# A nanobody against peptidoglycan-N-acetylglucosamine deacetylase

The starting design is a 123-residue nanobody that sits against a mostly loop-built surface of a peptidoglycan-N-acetylglucosamine deacetylase from Thermomonosporaceae. None of these binders has been made or assayed; structures and outcomes alike are computed.

Target sequence: MTAGTGAPRHIDCAKQKCVALTFDDGPGPKTGTLLRMLAERGVRATFFVVGRNAAAQPAVIRREIADGHVVGNHSWSHADLGRASAATVRSELLRTQRAVRRAAGVTPVLMRPPYGSTDRTVAAVTRELGLAQILWAVDPLDWKDRNSGIVTRRVVRGTKPGYIVLMHDIHPTTVAAVPAIIRALKAKGYVFATVPELLGTHLKPGHRYTMRKH

Starting nanobody: DVQLVESGGGLVQPGGSLRLSCAASGFTFSSYNMGWFRQAPGKEREFIGAIFGDDGTTFYAVSEWGRFTISRDNSKNTLYLQMNSLRPEDTAVYYCAARTRGSMYLASSYDYWGQGTLVTVSS

The predicted pose of the binder on its target:
């Protein structure tokens, strides 16, 4: 169930240079600021939220949905799902599904495993729960360097058409980098898509996606 | 006992190509996710990429490395790394590694390691 002012758009990523900006670990203290920056620039993104943070900040989840962003599942506690039992993987993902549904009336169809940690068990559980696994093609290491100039340069240099960019909106330096990232990529002719817009419809539950493939 | 044995390293000129192999034994190859790492002299071990056992999905540490391709042949219990357009900066010992669980890019998540094969790209 999708709600809010973000009605589906027609973006043809086979003909346009599309990129998906994605943000893990939120909502955090600067997520509201990020949402304003994105709205001012007409950009939609995809947010992989940690369930306990979503439960603590349901109004931010509602804003993400209302502004046309996609909300995905990043586990309840940011657990290393690739090292967890099937029961733990299921619990982490279901608690988060419930928190997002309670906050905004939507059930995510995307997940991103914390640390990129996934295996056969995570694939089986995500298939059962109707979740596609979304990895990335660009990692600017924003969590490590904590420098908006460095993050901007790495995203702009590393982006190619069809790529998914990994960022973390819990870091103020990441949020500070977003205006420059958008400006530079727009100057290169990129269109900003949500992950479903980038990859097309009918993402297969349990399957892993790193970028749009031709 | 589990063994991973890399081969195919050697001396190559800049711009050249090499294909590294990693022969695996002592475990059910298709059940393991496999990774390639490298370590240049005086540097930390660097993740190159991984390939999942269940569906063959590949994942690379840095996408600008379109020069490298990871593949596997489960019928031969062999992991491959195709390296094209080699540069002097690619000079390193290359390791294959295996894991069933954990992060694909963290060396500490890998349970078994090969001895390494040296690749030297002459300037």
């Amino acid at each position: 169930m999708t709600a809010g002012t973000g009605a589906p758009r027609h973006i043809d990523c086979a003909k346009q240079k599309c990129v998906a900006l994605t943000f893990d670990d939120g909502p955090g203290p600067k997520t509201g600021t990020l949402l304003r920056m994105l709205a001012e620039r007409g950009v939609r993104a995809t947010f992989f939220v940690v369930g306990r943070n979503a439960a603590a900040q349901p109004a931010v989840i509602r804003r993400e949905i209302a502004d046309g962003h996609v909300v995905g599942n990043h586990s309840w506690s940011h657990a290393d799902l690739g090292r967890a039992s099937a029961a733990t993987v299921r619990s982490e993902l279901l608690r988060t599904q419930r928190a997002v549904r309670r906050a905004a009336g939507v059930t995510p169809v995307l997940m991103r495993p914390p640390y990129g940690s996934t295996d056969r068990t995570v694939a089986a559980v995500t298939r059962e729960l109707g979740l596609a696994q979304i990895l990335w093609a660009v990692d600017p290491l924003d969590w490590k360097d904590r420098n908006s100039g460095i993050v901007t340069r790495r995203v702009v240099r590393g982006t190619k058409p069809g790529y998914i960019v990994l960022m973390h909106d819990i870091h103020p330096t990441t949020v500070a980098a977003v205006p420059a990232i958008i400006r530079a990529l727009k100057a290169k002719g990129y269109v900003f898509a949500t992950v479903p817009e980038l990859l097309g419809t009918h993402l297969k539950p349990g399957h892993r996606y790193t970028m749009r493939k031709h | 006992d589990v063994q991973l044995v890399e081969s195919g390293g050697g001396l190559v000129q800049p711009g050249g190509s090499l294909r590294l192999s990693c022969a695996a034994s002592g475990f059910t190859f298709s059940s393991y996710n496999m990774g390639w790492f490298r370590q240049a002299p005086g540097k930390e071990r660097e993740f190159i990429g991984a390939i999942f056992g269940d569906d063959g999905t590949t994942f690379y540490a840095v996408s600008e490395w379109g020069r490298f391709t990871i593949s596997r042949d489960n019928s031969k219990n062999t992991l491959y790394l195709q390296m094209n357009s080699l540069r002097p900066e690619d000079t390193a010992v290359y390791y294959c590694a295996a894991r069933t669980r954990g992060s694909m890019y963290l060396a500490s998540s890998y349970d078994y390691w090969g001895q390494g094969t040296l690749v030297t790209v002459s300037s």

Numbering runs sequentially along each chain, following no antibody scheme. In the binder's CDR2, Asp54 and Asp55 form salt bridges with target Arg208, Phe52 and Thr57 lie against the same arginine, and Phe59 rests on target Leu135 and Trp136. CDR3 meets the target loops around Arg83 and Ser117. Each mutant is built on and compared with the reference, the best design up to that point.

## Arg101→Leu

Arg101, in the binder's CDR3, lies against target Arg83 and hydrogen-bonds to the backbone of that residue and Ala84. The predicted effect of leucine is a large loss of affinity.

The mutant has no reliable modelled pose. Leucine's side chain cannot donate hydrogen bonds, which may account for the loss. Arg101 stays.

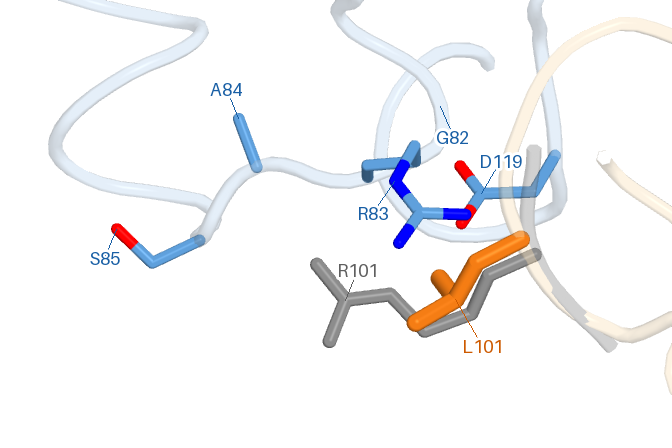
Arg101→Leu, with the old side chain in gray, the new one in orange, and target Gly82, Arg83, Ala84, Ser85 and Asp119 in blue. In every panel, a dashed line is a polar contact in that particular model; the text goes by what most predictions agree on, which may be fewer bonds.

## Gly102→Arg/Ser109→Asp

In CDR3, the main chain of Gly102 hydrogen-bonds to the target's Gly82 backbone and to its Ser117, while binder Ser109 bonds to target Arg83. With both replacements, the binder likely ranks far below the reference.

Its placement is uncertain. Arginine may crowd a close backbone approach, but this pair alone cannot apportion the blame. Neither replacement is kept.

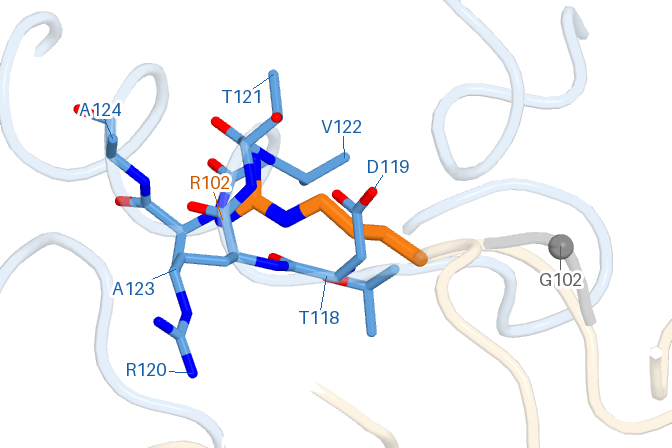
Gly102→Arg laid onto the reference pose, with target residues Thr118 through Ala124.

## Asp55→Trp

Asp55 of CDR2 pairs with target Arg208. Tryptophan here likely makes a much poorer binder than the reference.

No dependable complex emerges. A bulky neutral ring presumably cannot stand in for a carboxylate beside the arginine, and Asp55 is retained.

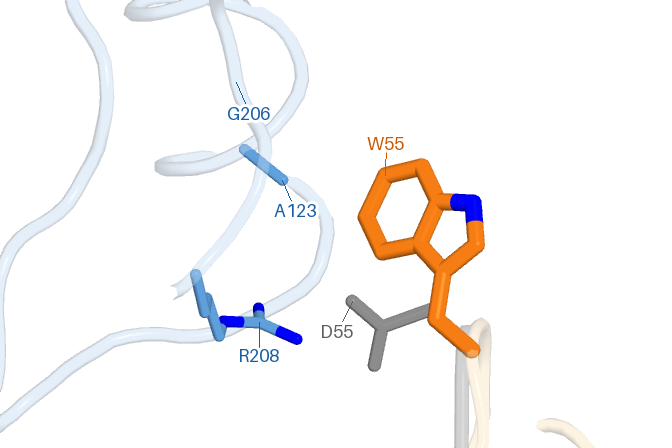
Asp55→Trp laid onto the reference pose, near target Ala123, Gly206 and Arg208.

## Asp55→Tyr/Gly102→Thr

This mutant alters both the binder's salt bridge to target Arg208 and the glycine that bonds to target Gly82 and Ser117. Binding is predicted to be greatly weakened relative to the reference.

The new contacts cannot be assigned. Lost charge, a branched side chain in a tight space, or both could be responsible, and the pair is discarded.

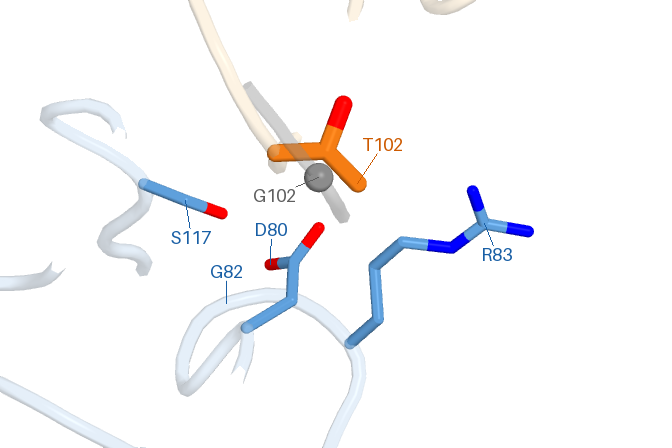
Gly102→Thr with target Asp80, Gly82, Arg83 and Ser117.

## Gly102→Arg

Here arginine alone replaces the binder glycine facing target Gly82 and Ser117. The replacement should make binding weaker.

The pose is again unresolved, consistent with little room for a side chain. The penalty is smaller than for Gly102→Arg/Ser109→Asp, suggesting that Asp109 adds harm in that pairing. The reference is unchanged.

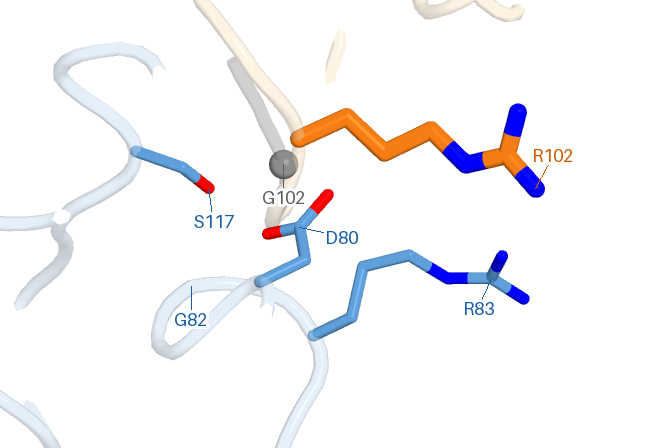
Gly102→Arg beside target Asp80, Gly82, Arg83 and Ser117.

## Gly53→Trp

Gly53 of CDR2 only grazes Arg120, on a target helix. With tryptophan in its place, predicted binding gets worse.

The modelling gives no trustworthy arrangement. The indole may be too large for the space between binder loop and target helix, and it is not carried forward.

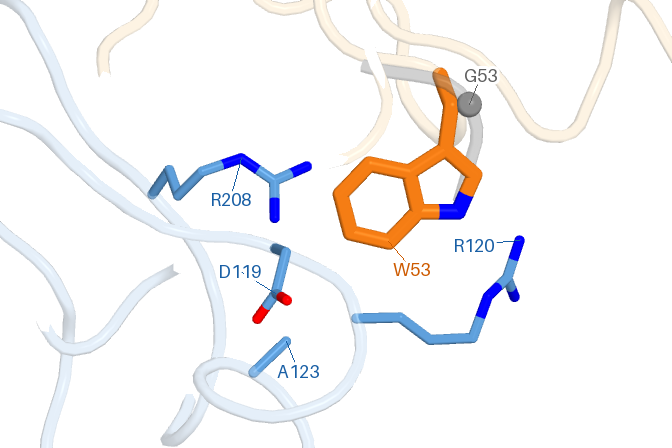
Gly53→Trp with target Asp119, Arg120, Ala123 and Arg208.

## Arg101→Trp

Tryptophan replaces the binder arginine that reaches the backbone of target Arg83 and Ala84. The probable result is a steep fall in affinity.

The mutant cannot be placed with confidence. Since leucine also fares badly, hydrophobic bulk seems a poor substitute for arginine's flexible reach and polar tip. Arg101 remains.

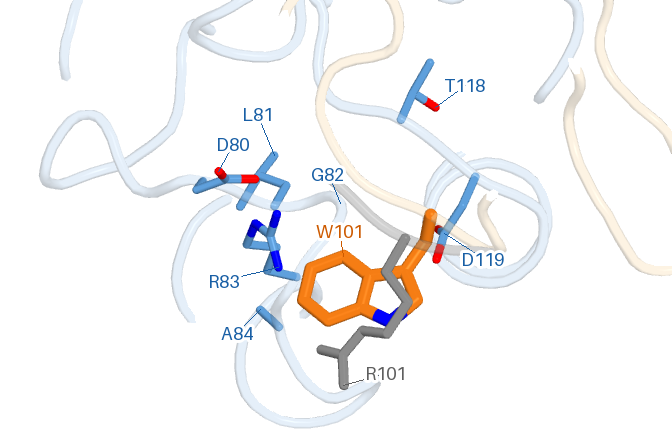
Arg101→Trp laid onto the reference pose, with target Asp80 through Ala84, Thr118 and Asp119.

## Gly102→Gln

Glutamine puts a neutral, flexible side chain where the binder's backbone meets target Gly82 and Ser117. This mutant likely ranks far below the reference.

No clear pose results. Arginine and glutamine each do harm alone, so the position probably depends on glycine's small size or backbone freedom. The glycine is kept.

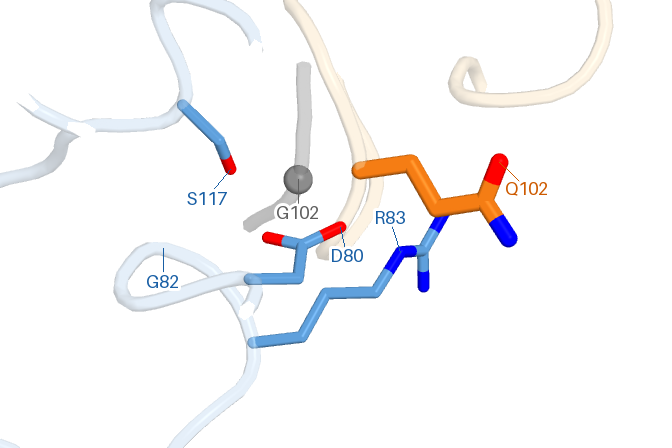
Gly102→Gln laid onto the reference pose, beside target Asp80, Gly82, Arg83 and Ser117.

## Gly53→Asp

Aspartate replaces the CDR2 glycine that brushes target Arg120. The mutant is likely a far better binder than the reference.

Asp53 lies against Arg120 and forms a salt bridge with it. Hydrogen bonds to the target backbone also appear elsewhere, from binder Trp65, Arg99 and Arg101 to target Ala137, Thr118 and Leu81, respectively. The charge pair need not be the cause of the gain: a compact side chain replacing flexible glycine may settle the loop and seat the whole nanobody better. This mutant becomes the reference.

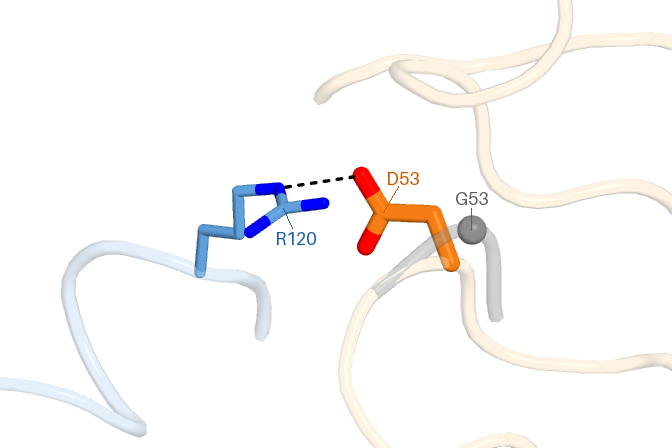
Gly53→Asp beside target Arg120.

## Tyr105→Phe

In the reference, Tyr105 of CDR3 rests on target Tyr115 and Trp136 and hydrogen-bonds to the Tyr115 backbone. With phenylalanine, computed binding is improved.

Phe105 keeps the Trp136 contact but loses those to Tyr115, and binder Asp55 now presses against target Arg208. The contacts do not readily explain the gain; perhaps the hydroxyl costs more to strip of water than its bond repays. Phe105 joins Asp53 in the reference.

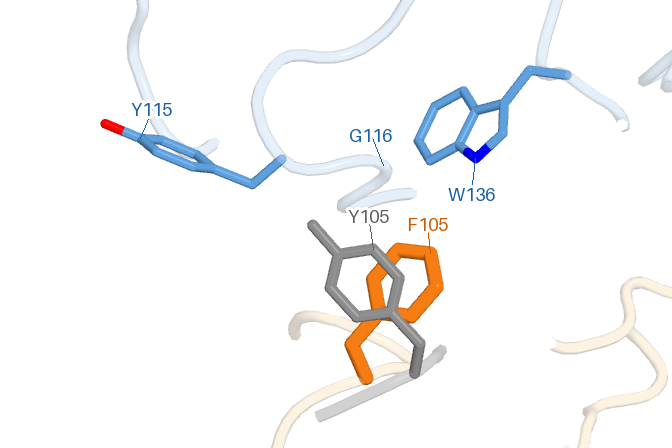
Tyr105→Phe with target Tyr115, Gly116 and Trp136.

## Thr58→Glu/Ser109→Asn

Thr58 of CDR2 makes marginal contact with target Thr210, and Ser109 of CDR3 hydrogen-bonds to target Arg83. Together, the replacements should make binding tighter.

Glu58 stays peripheral, and Asn109 preserves the bond to Arg83. The backbone of binder Ser103 regains a hydrogen bond to target Ser117 seen in the starting design, while binder Arg101 loses its bond to target Leu81. Glutamate may suit this arginine-rich surface, or asparagine may position CDR3 better, but neither can be credited separately. Both enter the reference.

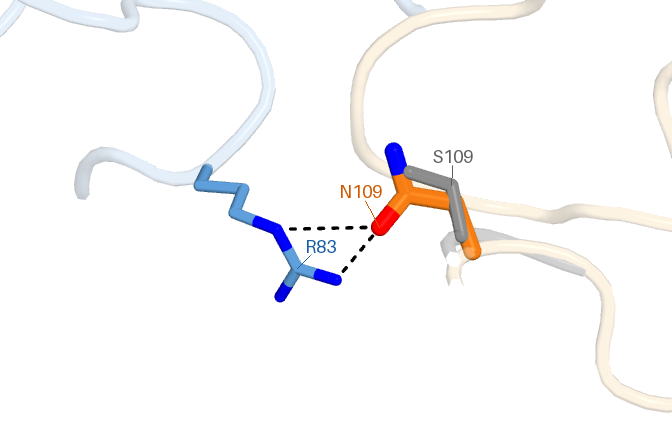
Ser109→Asn beside target Arg83.

## Asp54→Phe

Binder Asp54 touches target Arg120 and forms a salt bridge with target Arg208. When it becomes phenylalanine, modelled binding gets much worse.

The ring lies against target Ala123 and His207 instead, and binder Phe52 gains contact with target Leu135. This packing apparently cannot repay the loss of a negative charge between two arginines. Asp54 stays.

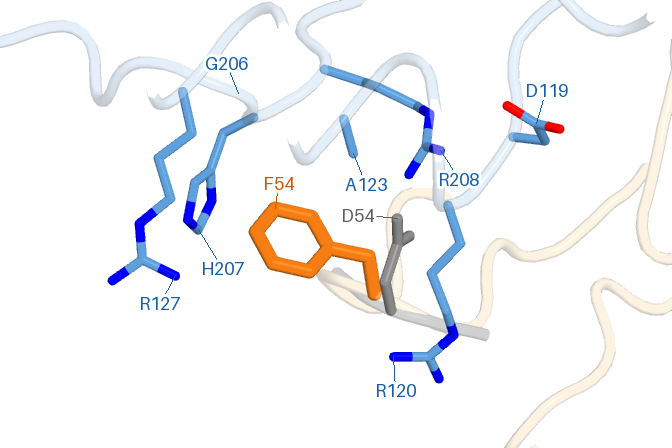
Asp54→Phe among target residues including Arg120, Ala123, His207 and Arg208.

## Asp55→Ile

Binder Asp55 now holds target Arg208 through a salt bridge, close packing and a hydrogen bond to its backbone. Isoleucine probably brings a large loss of affinity.

Ile55 finds no lasting partner. Binder Phe52 picks up target Leu135, but framework Val62 and Trp65 lose contact with target Val138 and Thr210, respectively. Together with the tryptophan and tyrosine mutants, this suggests that the carboxylate anchors CDR2. The replacement is dropped.

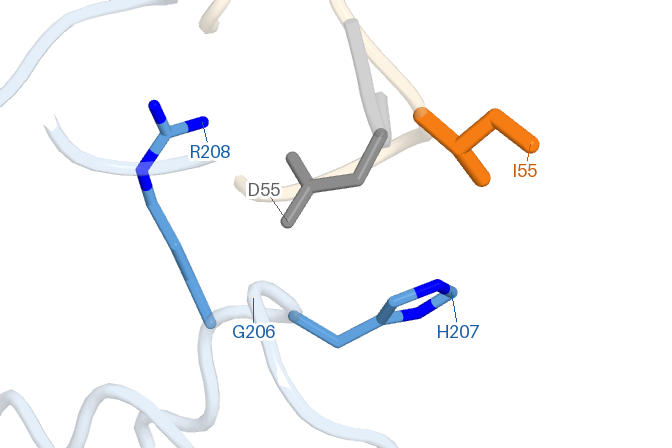
Asp55→Ile with target Gly206, His207 and Arg208.

## Ser103→Tyr/Asn109→Gly

In CDR3, Ser103 nestles against target Ser117 and hydrogen-bonds to it and to the target's Tyr115 backbone; binder Asn109 bonds to target Arg83. With this pair, the binder is expected to rank far below the reference.

Tyr103 leans on Tyr115 without serine's hydrogen bonds, and Gly109 has no persistent contact. Binder Arg99 and Gly102 also lose their bonds to target Thr118 and Gly82. CDR3 seems to shift, whether from bulk at 103, looseness at 109 or both. Neither replacement is kept.

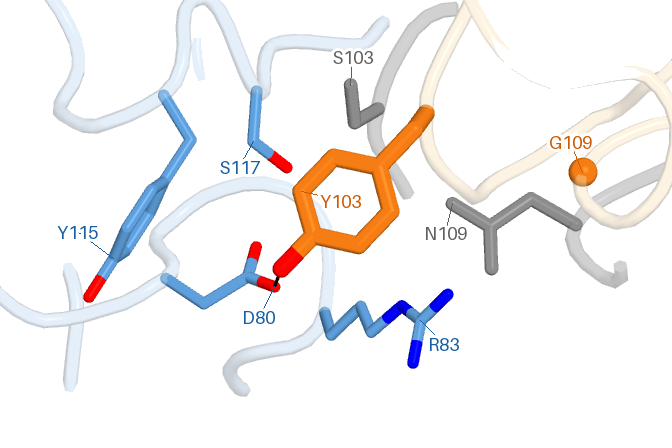
Ser103→Tyr/Asn109→Gly with target Asp80, Arg83, Tyr115 and Ser117.

## Asp53→Val

Binder Asp53 lies against target Arg120 and pairs with its charge. Valine here likely gives a binder on par with the reference.

Val53 scarcely reaches Arg120, so the salt bridge appears dispensable. The earlier gain over glycine more plausibly reflects the effect of a modest side chain on the loop. The reference keeps Asp53.

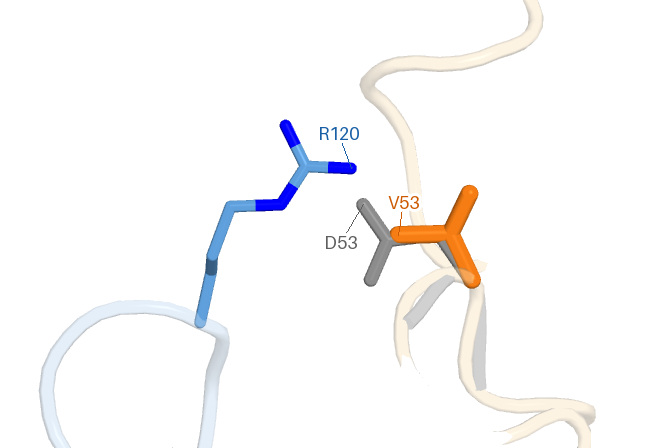
Asp53→Val beside target Arg120.

## Asp53→Ser

Serine replaces the same binder aspartate, the salt-bridge partner of target Arg120. Predicted binding is essentially unchanged.

Ser53 hydrogen-bonds to Arg120, as does the backbone of binder Ser30 in CDR1. Charged, nonpolar and neutral polar residues thus perform alike at 53, suggesting that size matters more than chemistry. The reference stands.

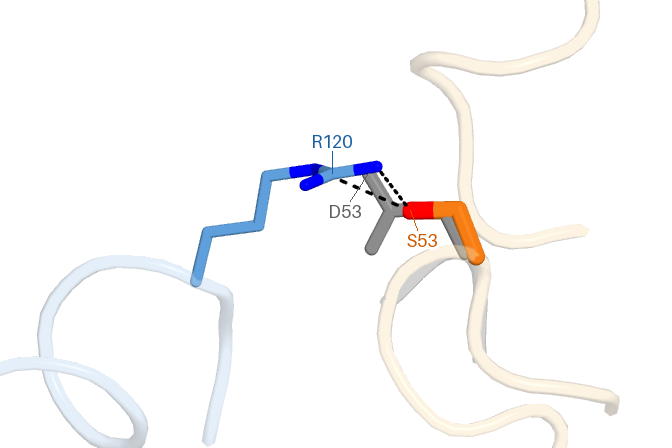
Asp53→Ser beside target Arg120.

## Gly53→Asp/Thr58→Glu/Tyr105→Phe/Ser109→Asn

The best design overall carries these four replacements. It has a confidently modelled interface and is predicted to bind far better than the starting nanobody.

Final sequence: DVQLVESGGGLVQPGGSLRLSCAASGFTFSSYNMGWFRQAPGKEREFIGAIFDDDGTEFYAVSEWGRFTISRDNSKNTLYLQMNSLRPEDTAVYYCAARTRGSMFLASNYDYWGQGTLVTVSS

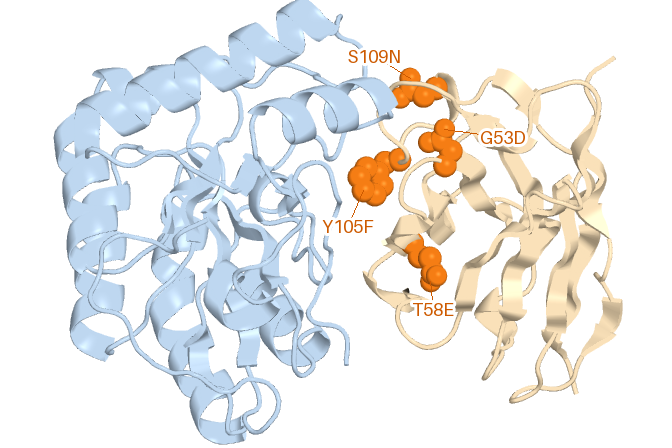
The whole final complex, with the target in pale blue, the binder in pale orange and the side chains that differ from the start as orange spheres.

## What this target wants from a binder

The predictions favor aspartates at binder positions 54 and 55, facing target Arg208, and a compact side chain at 53, where aspartate, valine and serine serve about equally. Around them, binder Phe52, Phe59, Val62 and Trp65 supply packing, although no mutant probes their importance.

In CDR3, the predictions favor arginine at 101 against target Arg83, glycine at 102 for a close backbone approach, and phenylalanine over tyrosine at 105 against target Trp136. Small hydrogen-bonding residues at 103 and 109, serine and asparagine, are supported only by paired replacements, as is glutamate at 58.

The changes to avoid are hydrophobic replacements of the binder's charged residues at 54, 55 and 101, a side chain at 102, and a large ring at 53. On this arginine-rich surface, added bulk is predicted to be a poor trade for well-placed charges and hydrogen bonds to the target backbone.